Designing a nanobody against a putative DNA-binding protein from Nocardioidaceae

The site on this putative DNA-binding protein from Nocardioidaceae mixes aromatic rings with acidic side chains, mostly on a helical surface. A binder has to cover the rings while giving the nearby polar groups partners to replace the water it displaces. All structures and outcomes here were computed rather than measured, with each effect judged by comparing modelled complexes.

Target sequence: MNNTRGPAVRLAELPAFDCWHLIESVEISRVAWNGPRGVSVVPVNHVVSDGALWFRTTPYSALALECRGQWVAAEVDSVDPTTRTGWSVVVRGVAELVDAEDVPEHLADFRVWPAGTRNVFVRVDPVEVTGRKLVAPHEG

Starting nanobody: QVQLQESGGGLVQAGGSLRLSCAASGNPVSNLNLGWYRQAPGKEREFVAGIRGRRISYADSVKGRFTISRDNAKNTVYLQMNSLKPEDTAVYYCAAWDGATRQYYWGQGTQVTVSS

In silico complex, binder last:
């Protein structure tokens, strides 16, 4: 069989419900915002709790210094270039800073990462969640 | 290990109603993201409705006709399906996402058939 196809993959829209499980399945987001030097983007650890995204950062990071009350976009993805499959999710909302002592207790493992680092947390209450997946066309 | 058992499927006339149940064991439903999916013959499984914390989501094709609800005391999630149409015919699956284990758990499915 030599019917190799350039359009072998399809983009399919993901329901917001499924997007949250994909976000929870990985630990790193890329968070973007408008900063003093234009658009900034950084990778940060995340968790999902109480319907919101939480990021851990340091007190002097650009994210911590600049994101309070700002619109942010958080992007998460997973792509396998050999199979040409994967997914991406973007969450948009307004960011707030939260001191580590005010982070919910059930996030204890998140709060203890890593020893010796003072942590500041950013909470993003979602306003919009969008997601897409790349699916193999052979099955359908 | 979360286990899910669906019930309430069957044959119904167009315009009729059914209520599906998904009984969970192994974890309280309040700790899970629970949803209903459906798959018609020859088609991909699609999302129908879900509960995540206090947030409820519906597919556009069922908004206004289907209602998802949760009874924590019975550890059960329901899908009330009203104004059923032939295109609602499918196997309906209950699924749970457990954020602590980062795993999906699926029920066996229950057949819903809507005759014209």
């Amino acid at each position: 069989m030599n019917n190799t196809r350039g359009p072998a993959v399809r983009l399919a829209e993901l329901p917001a419900f499924d997007c949250w499980h994909l976000i929870e399945s990985v630990e790193i987001s890329r968070v973007a915002w408008n900063g003093p030097r234009g658009v900034s983007v950084v990778p940060v650890n995340h968790v999902v709790s109480d319907g919101a995204l939480w990021f851990r950062t340091t007190p002097y990071s650009a994210l911590a210094l600049e994101c309070r009350g700002q619109w942010v976009a958080a992007e998460v993805d997973s792509v396998d270039p050999t199979t040409r499959t994967g997914w991406s999710v973007v969450v948009r909302g307004v960011a707030e800073l939260v001191d580590a002592e005010d982070v919910p207790e059930h996030l204890a493992d998140f709060r203890v990462w890593p020893a010796g680092t003072r942590n500041v947390f950013v909470r993003v209450d979602p306003v919009e969640v969008t997601g897409r997946k790349l699916v193999a066309p052979h099955e359908g | 290990q979360v286990q899910l058992q669906e019930s309430g499927g069957g044959l119904v006339q167009a315009g009729g109603s059914l209520r599906l149940s998904c009984a969970a064991s192994g974890n309280p439903v309040s700790n899970l993201n629970l949803g209903w999916y459906r798959q018609a013959p020859g088609k991909e499984r699609e999302f129908v409705a879900g509960i995540r914390g206090r947030r409820i989501s519906y597919a556009d094709s069922v908004k206004g006709r289907f209602t998802i609800s949760r009874d924590n005391a019975k550890n059960t999630v329901y899908l009330q399906m009203n104004s059923l149409k032939p295109e609602d015919t499918a196997v309906y699956y209950c699924a749970a996402w457990d954020g602590a284990t980062r795993q999906y758990y699926w029920g066996q499915g229950t057949q819903v058939t809507v005759s014209s």

Residues are numbered sequentially along each chain, not by an antibody scheme. In the starting model, the binder's N33 (CDR1) and its W97 and Y104 (CDR3) gathered around target H21, while W97 and R102 reached target E24. In CDR2, R52 lay against target F17, W20 and G51, and R55 against target P126. From the framework, F47 covered target P15 and F17, Y37 hydrogen-bonded to target D18, and E44 formed a salt bridge with target R10. All edits were made in the binder.

1. The first mutant carried N33D and L34N in CDR1, and its predicted affinity was higher than that of the starting design. Like the asparagine before it, D33 packed against target F17 and H21 and hydrogen-bonded to H21, although it brought a negative charge close to target E24. Position 34 only grazed F17 before and after, while binder Y37 gained packing against that ring. A carboxylate may be a good partner for the histidine, but the edits were not tested separately. Both were carried forward.

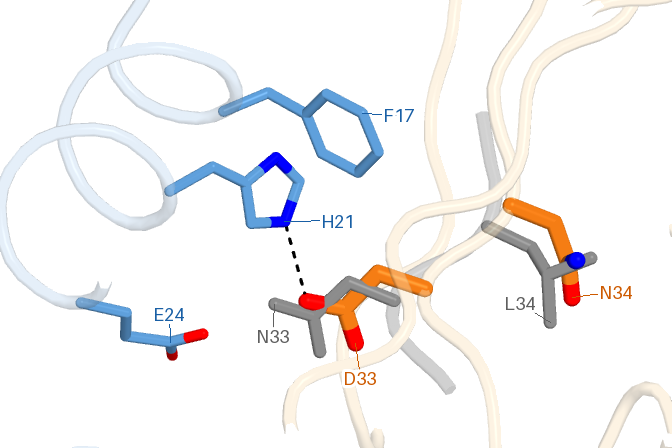
N33D and L34N near target F17, H21 and E24, with old side chains in gray, new ones in orange and target residues in blue. These views use one predicted model apiece and draw its polar contacts as dashes; only those that persist from model to model count as bonds in the text.

2. Adding L32Y in CDR1 with G99S and R102K in CDR3 gave a better predicted binder than the best design so far. R102 had hydrogen-bonded to the backbone of target E24 and formed a salt bridge with target E27, whereas K102 simply packed against E24. Position 32 had no stable contact either way, and position 99 still only brushed E24. These contacts do not explain the gain, though they suggest that the E27 salt bridge was dispensable. All three edits were kept, making this the best design so far.

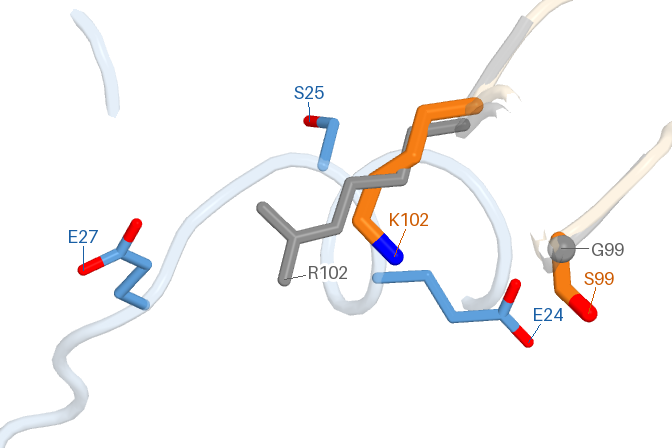
R102K and G99S beside target E24, S25 and E27.

3. The predicted effect of P28S, I56P and A100V, one edit in each CDR, was neutral. None of these positions held a lasting contact with the target before or after, which probably explains why even moving a rigid proline mattered little. The edits were not kept.

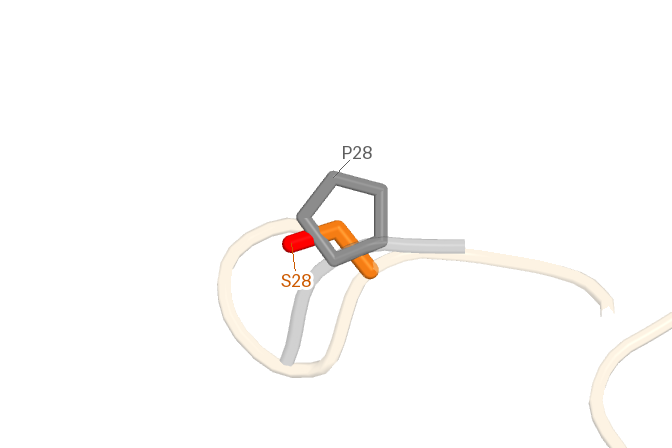
P28S, with no target residue close enough to be drawn.

4. Pairing P28S in CDR1 with T101V in CDR3 left predicted affinity about the same. Valine resembles threonine in shape but has a methyl in place of the hydroxyl. Neither position engaged the target, so the extra hydrophobic surface had no evident partner there. The best design so far stood.

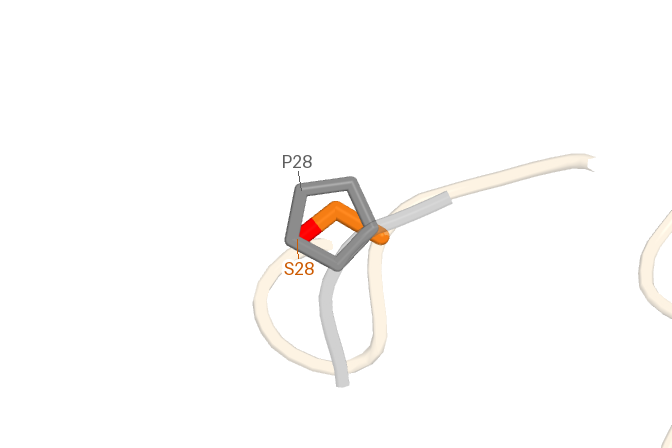
The P28S edit, with no target residue in drawing range.

5. With I56P in CDR2 and T101V in CDR3, the nanobody was neither a better nor a poorer predicted binder. Both positions remained out of contact. Elsewhere, binder R52 formed a salt bridge with target E24, but this brought no clear benefit, and the mutant was set aside.

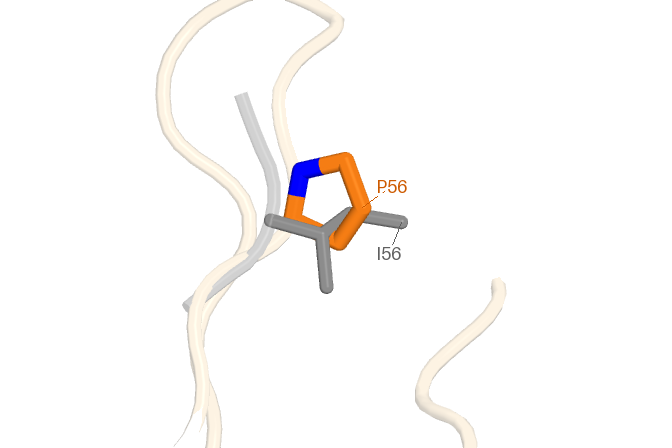
I56P, with no target residue near enough to show.

6. D33L in CDR1, I51F in CDR2 and Y104N in CDR3 together had a strongly negative predicted effect. The mutant could not be placed reliably on the target, so only the old contacts offer clues. D33 and Y104 had both packed against target H21 and hydrogen-bonded to it. A leucine side chain cannot make that bond, and asparagine has less reach than tyrosine. Phenylalanine also added bulk where I51 had only skimmed target F17. Any of these could have contributed, and none was kept.

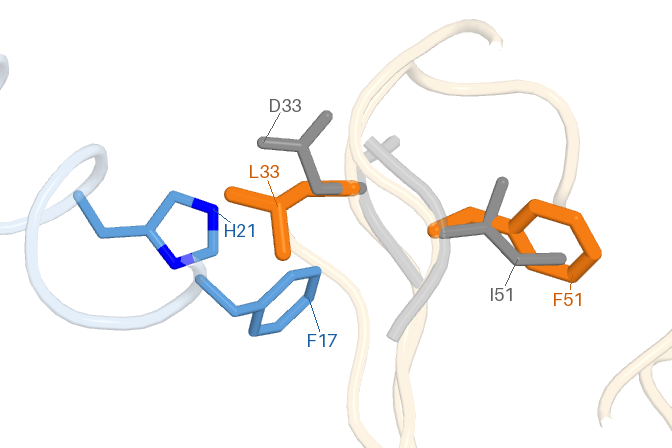
D33L and I51F near target F17 and H21, with the mutant laid onto the earlier design's pose.

7. Combining I56P in CDR2 with A100V in CDR3 made little difference to predicted affinity. Neither the old nor the new side chains had a stable hold on the target. The salt bridge from binder R52 to target E24 appeared again, still without an advantage, and the edits were dropped.

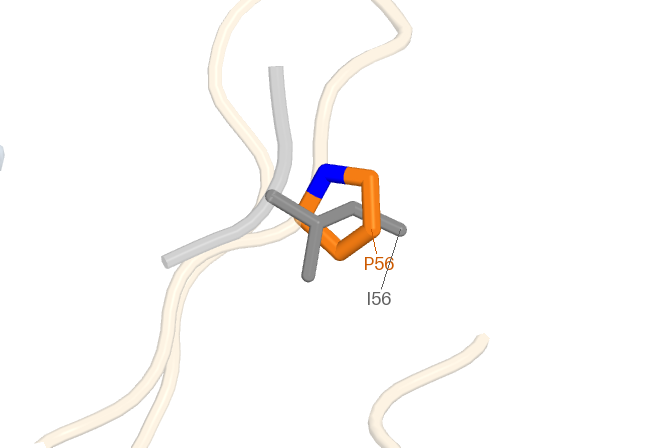
The I56P edit, with no target residue close enough to appear.

8. For P28S, R54G and T101V, spread across the three CDRs, the predicted effect was negligible. R54G removed a long, positively charged side chain from CDR2, but like the other two positions it had no persistent target contact. That charge apparently mattered little despite the acidic site. The best design so far was retained.

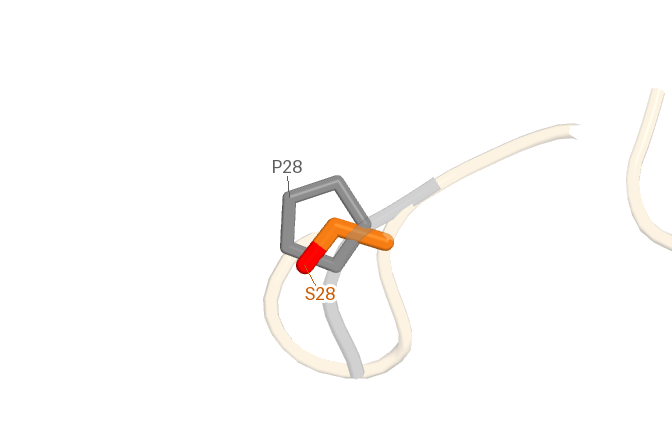
P28S, shown without target residues because none lies close enough.

9. The adjacent CDR2 edits I51P and R52I produced a much poorer predicted binder. R52 had packed against target F17 and W20. In a shifted pose, I52 met target A16, W20 and V129 instead, P51 lost the light touch that isoleucine had made on F17, and binder Y104 now packed against F17. Arginine's long chain and flat end may suit the aromatic pair better than a short, branched side chain does, although proline could also have distorted the backbone. Neither edit was carried forward.

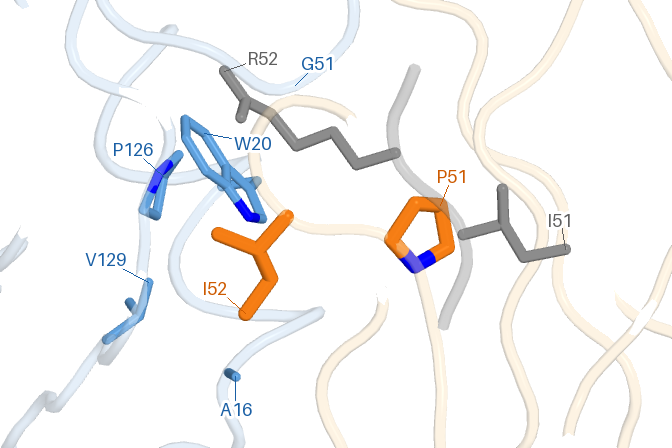
R52I and I51P with target A16, W20, G51, P126 and V129, the old binder laid onto the new pose.

10. Predicted affinity was far lower with K102F and Y104V in CDR3. F102 still packed against target E24, though without lysine's complementary charge. V104 lost both the packing and the hydrogen bond that tyrosine had made with target H21, and binder D33 stopped packing against H21 too. The salt bridge between binder R52 and E24 formed but did not compensate. Uncovering the histidine is a plausible cause, though K102F may have shared the blame. The mutant was discarded.

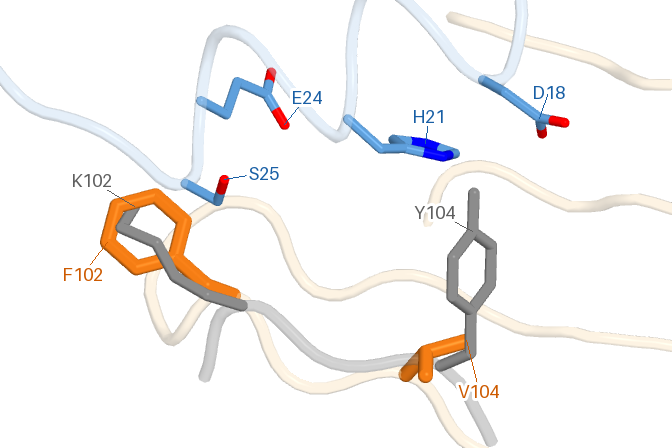
K102F and Y104V near target D18, H21, E24 and S25.

11. G50I in CDR2 with W97Q in CDR3 had a large negative predicted effect, and no trustworthy pose emerged. W97 had packed against target H21 and E24 while hydrogen-bonding to E24. Glutamine can donate a hydrogen bond but lacks the broad indole face. Isoleucine might also have crowded target F17, which G50 had just touched. Both edits were left behind.

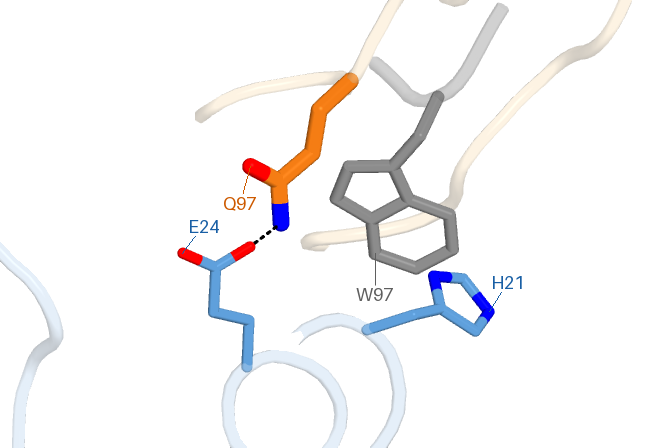
W97Q beside target H21 and E24.

12. Y32L in CDR1, with D98S and A100S in CDR3, gave a comparable predicted binder. None of the three positions made a lasting target contact, although binder Y104 gained a hydrogen bond to target D18. Since Y32L restored the starting residue, the tyrosine was probably not essential to the second mutant's gain. The best design so far did not change.

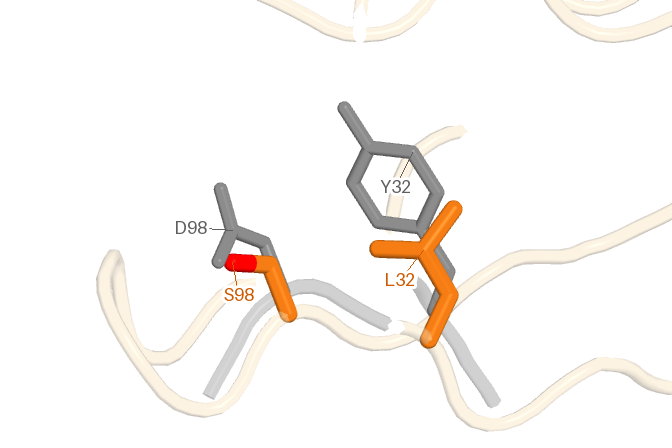
Y32L and D98S, with no target residue close enough to be drawn.

13. When R52H in CDR2 was joined by Y104G in CDR3, predicted affinity was much lower, and the model found no convincing placement. Histidine is shorter than the arginine that had spanned target F17 and W20, and glycine has no side chain to offer target H21. Two parts of the interface were probably weakened at once. The edits were not kept.

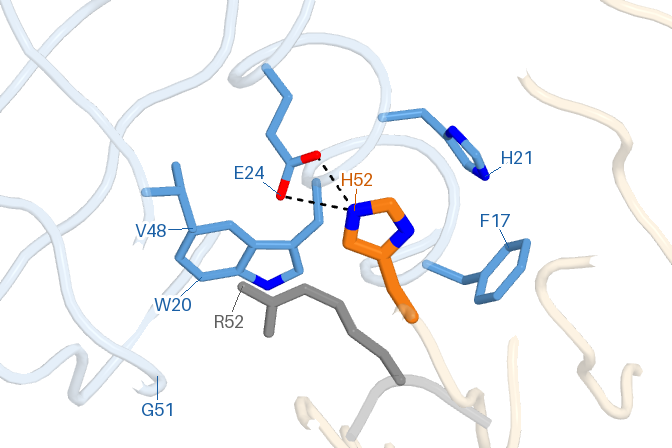
R52H among target F17, W20, H21, E24, V48 and G51.

14. R52V in CDR2 and W97K in CDR3 made a far poorer predicted binder, again without a dependable pose. Valine probably lacked the reach to cover target F17 and W20. Lysine could in principle pair with target E24, but could not reproduce tryptophan's flat surface against target H21. Their separate effects are unknown, and both were dropped.

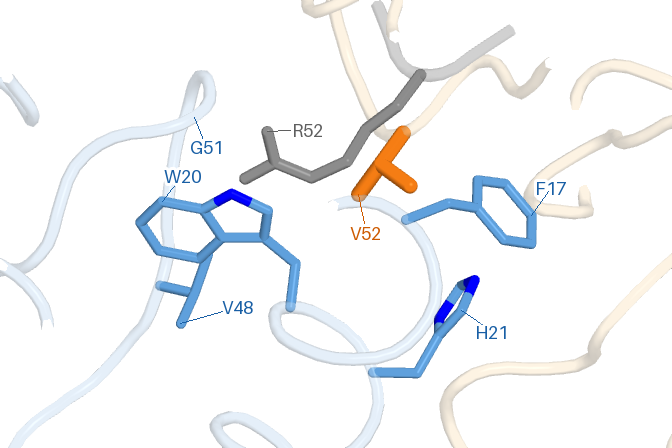
R52V near target F17, W20, H21, V48 and G51.

15. The predicted effect of R55L in CDR2 and Y104R in CDR3 was close to none. L55 gave up only the arginine's faint contacts with target G51 and P126. R104 packed against target H21 and hydrogen-bonded to it, just as tyrosine had. Together with the asparagine, valine and glycine mutants, this suggests that position 104 needed reach and a polar end more than an aromatic ring. The mutant was not adopted.

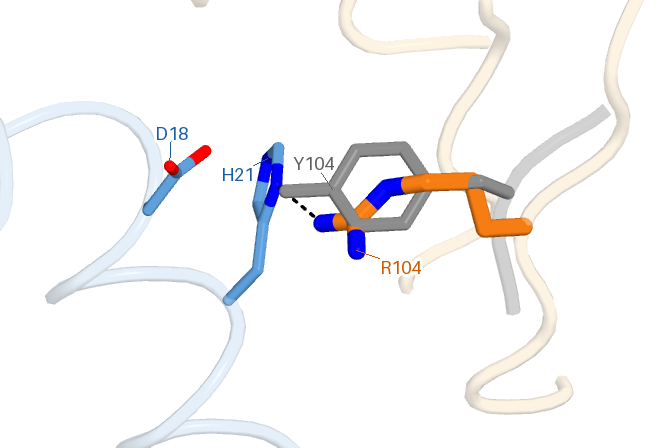
Y104R beside target D18 and H21.

The best design overall was the second mutant, carrying L32Y, N33D, L34N, G99S and R102K. It was a better predicted binder than the start, with a moderately confident modelled interface.

Final nanobody: QVQLQESGGGLVQAGGSLRLSCAASGNPVSNYDNGWYRQAPGKEREFVAGIRGRRISYADSVKGRFTISRDNAKNTVYLQMNSLKPEDTAVYYCAAWDSATKQYYWGQGTQVTVSS

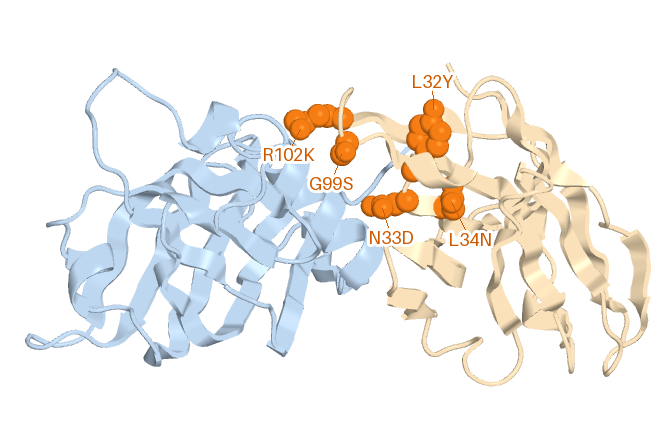
The whole final complex, with the target in pale blue, the binder in pale orange and the side chains that differ from the start as orange spheres.

The predictions favored a binder that surrounded target H21 with packing and hydrogen bonds, using a small polar residue such as aspartate at 33, tryptophan at 97, and tyrosine or arginine at 104. W97 also hydrogen-bonded to target E24, with lysine at 102 packed against the same glutamate. The long R52 covered target F17 and W20, while the framework aromatics Y37 and F47, never edited, covered target P15, F17 and D18.

The predictions argued against shorter side chains at 52 and 104, loss of the indole at 97 and, less clearly, bulk or proline at 50 and 51, although all of these were tested only in combination. Extra salt bridges were no guarantee of higher predicted affinity, and the edits tried at 28, 54, 55, 56, 98, 100 and 101 offered no clear gain.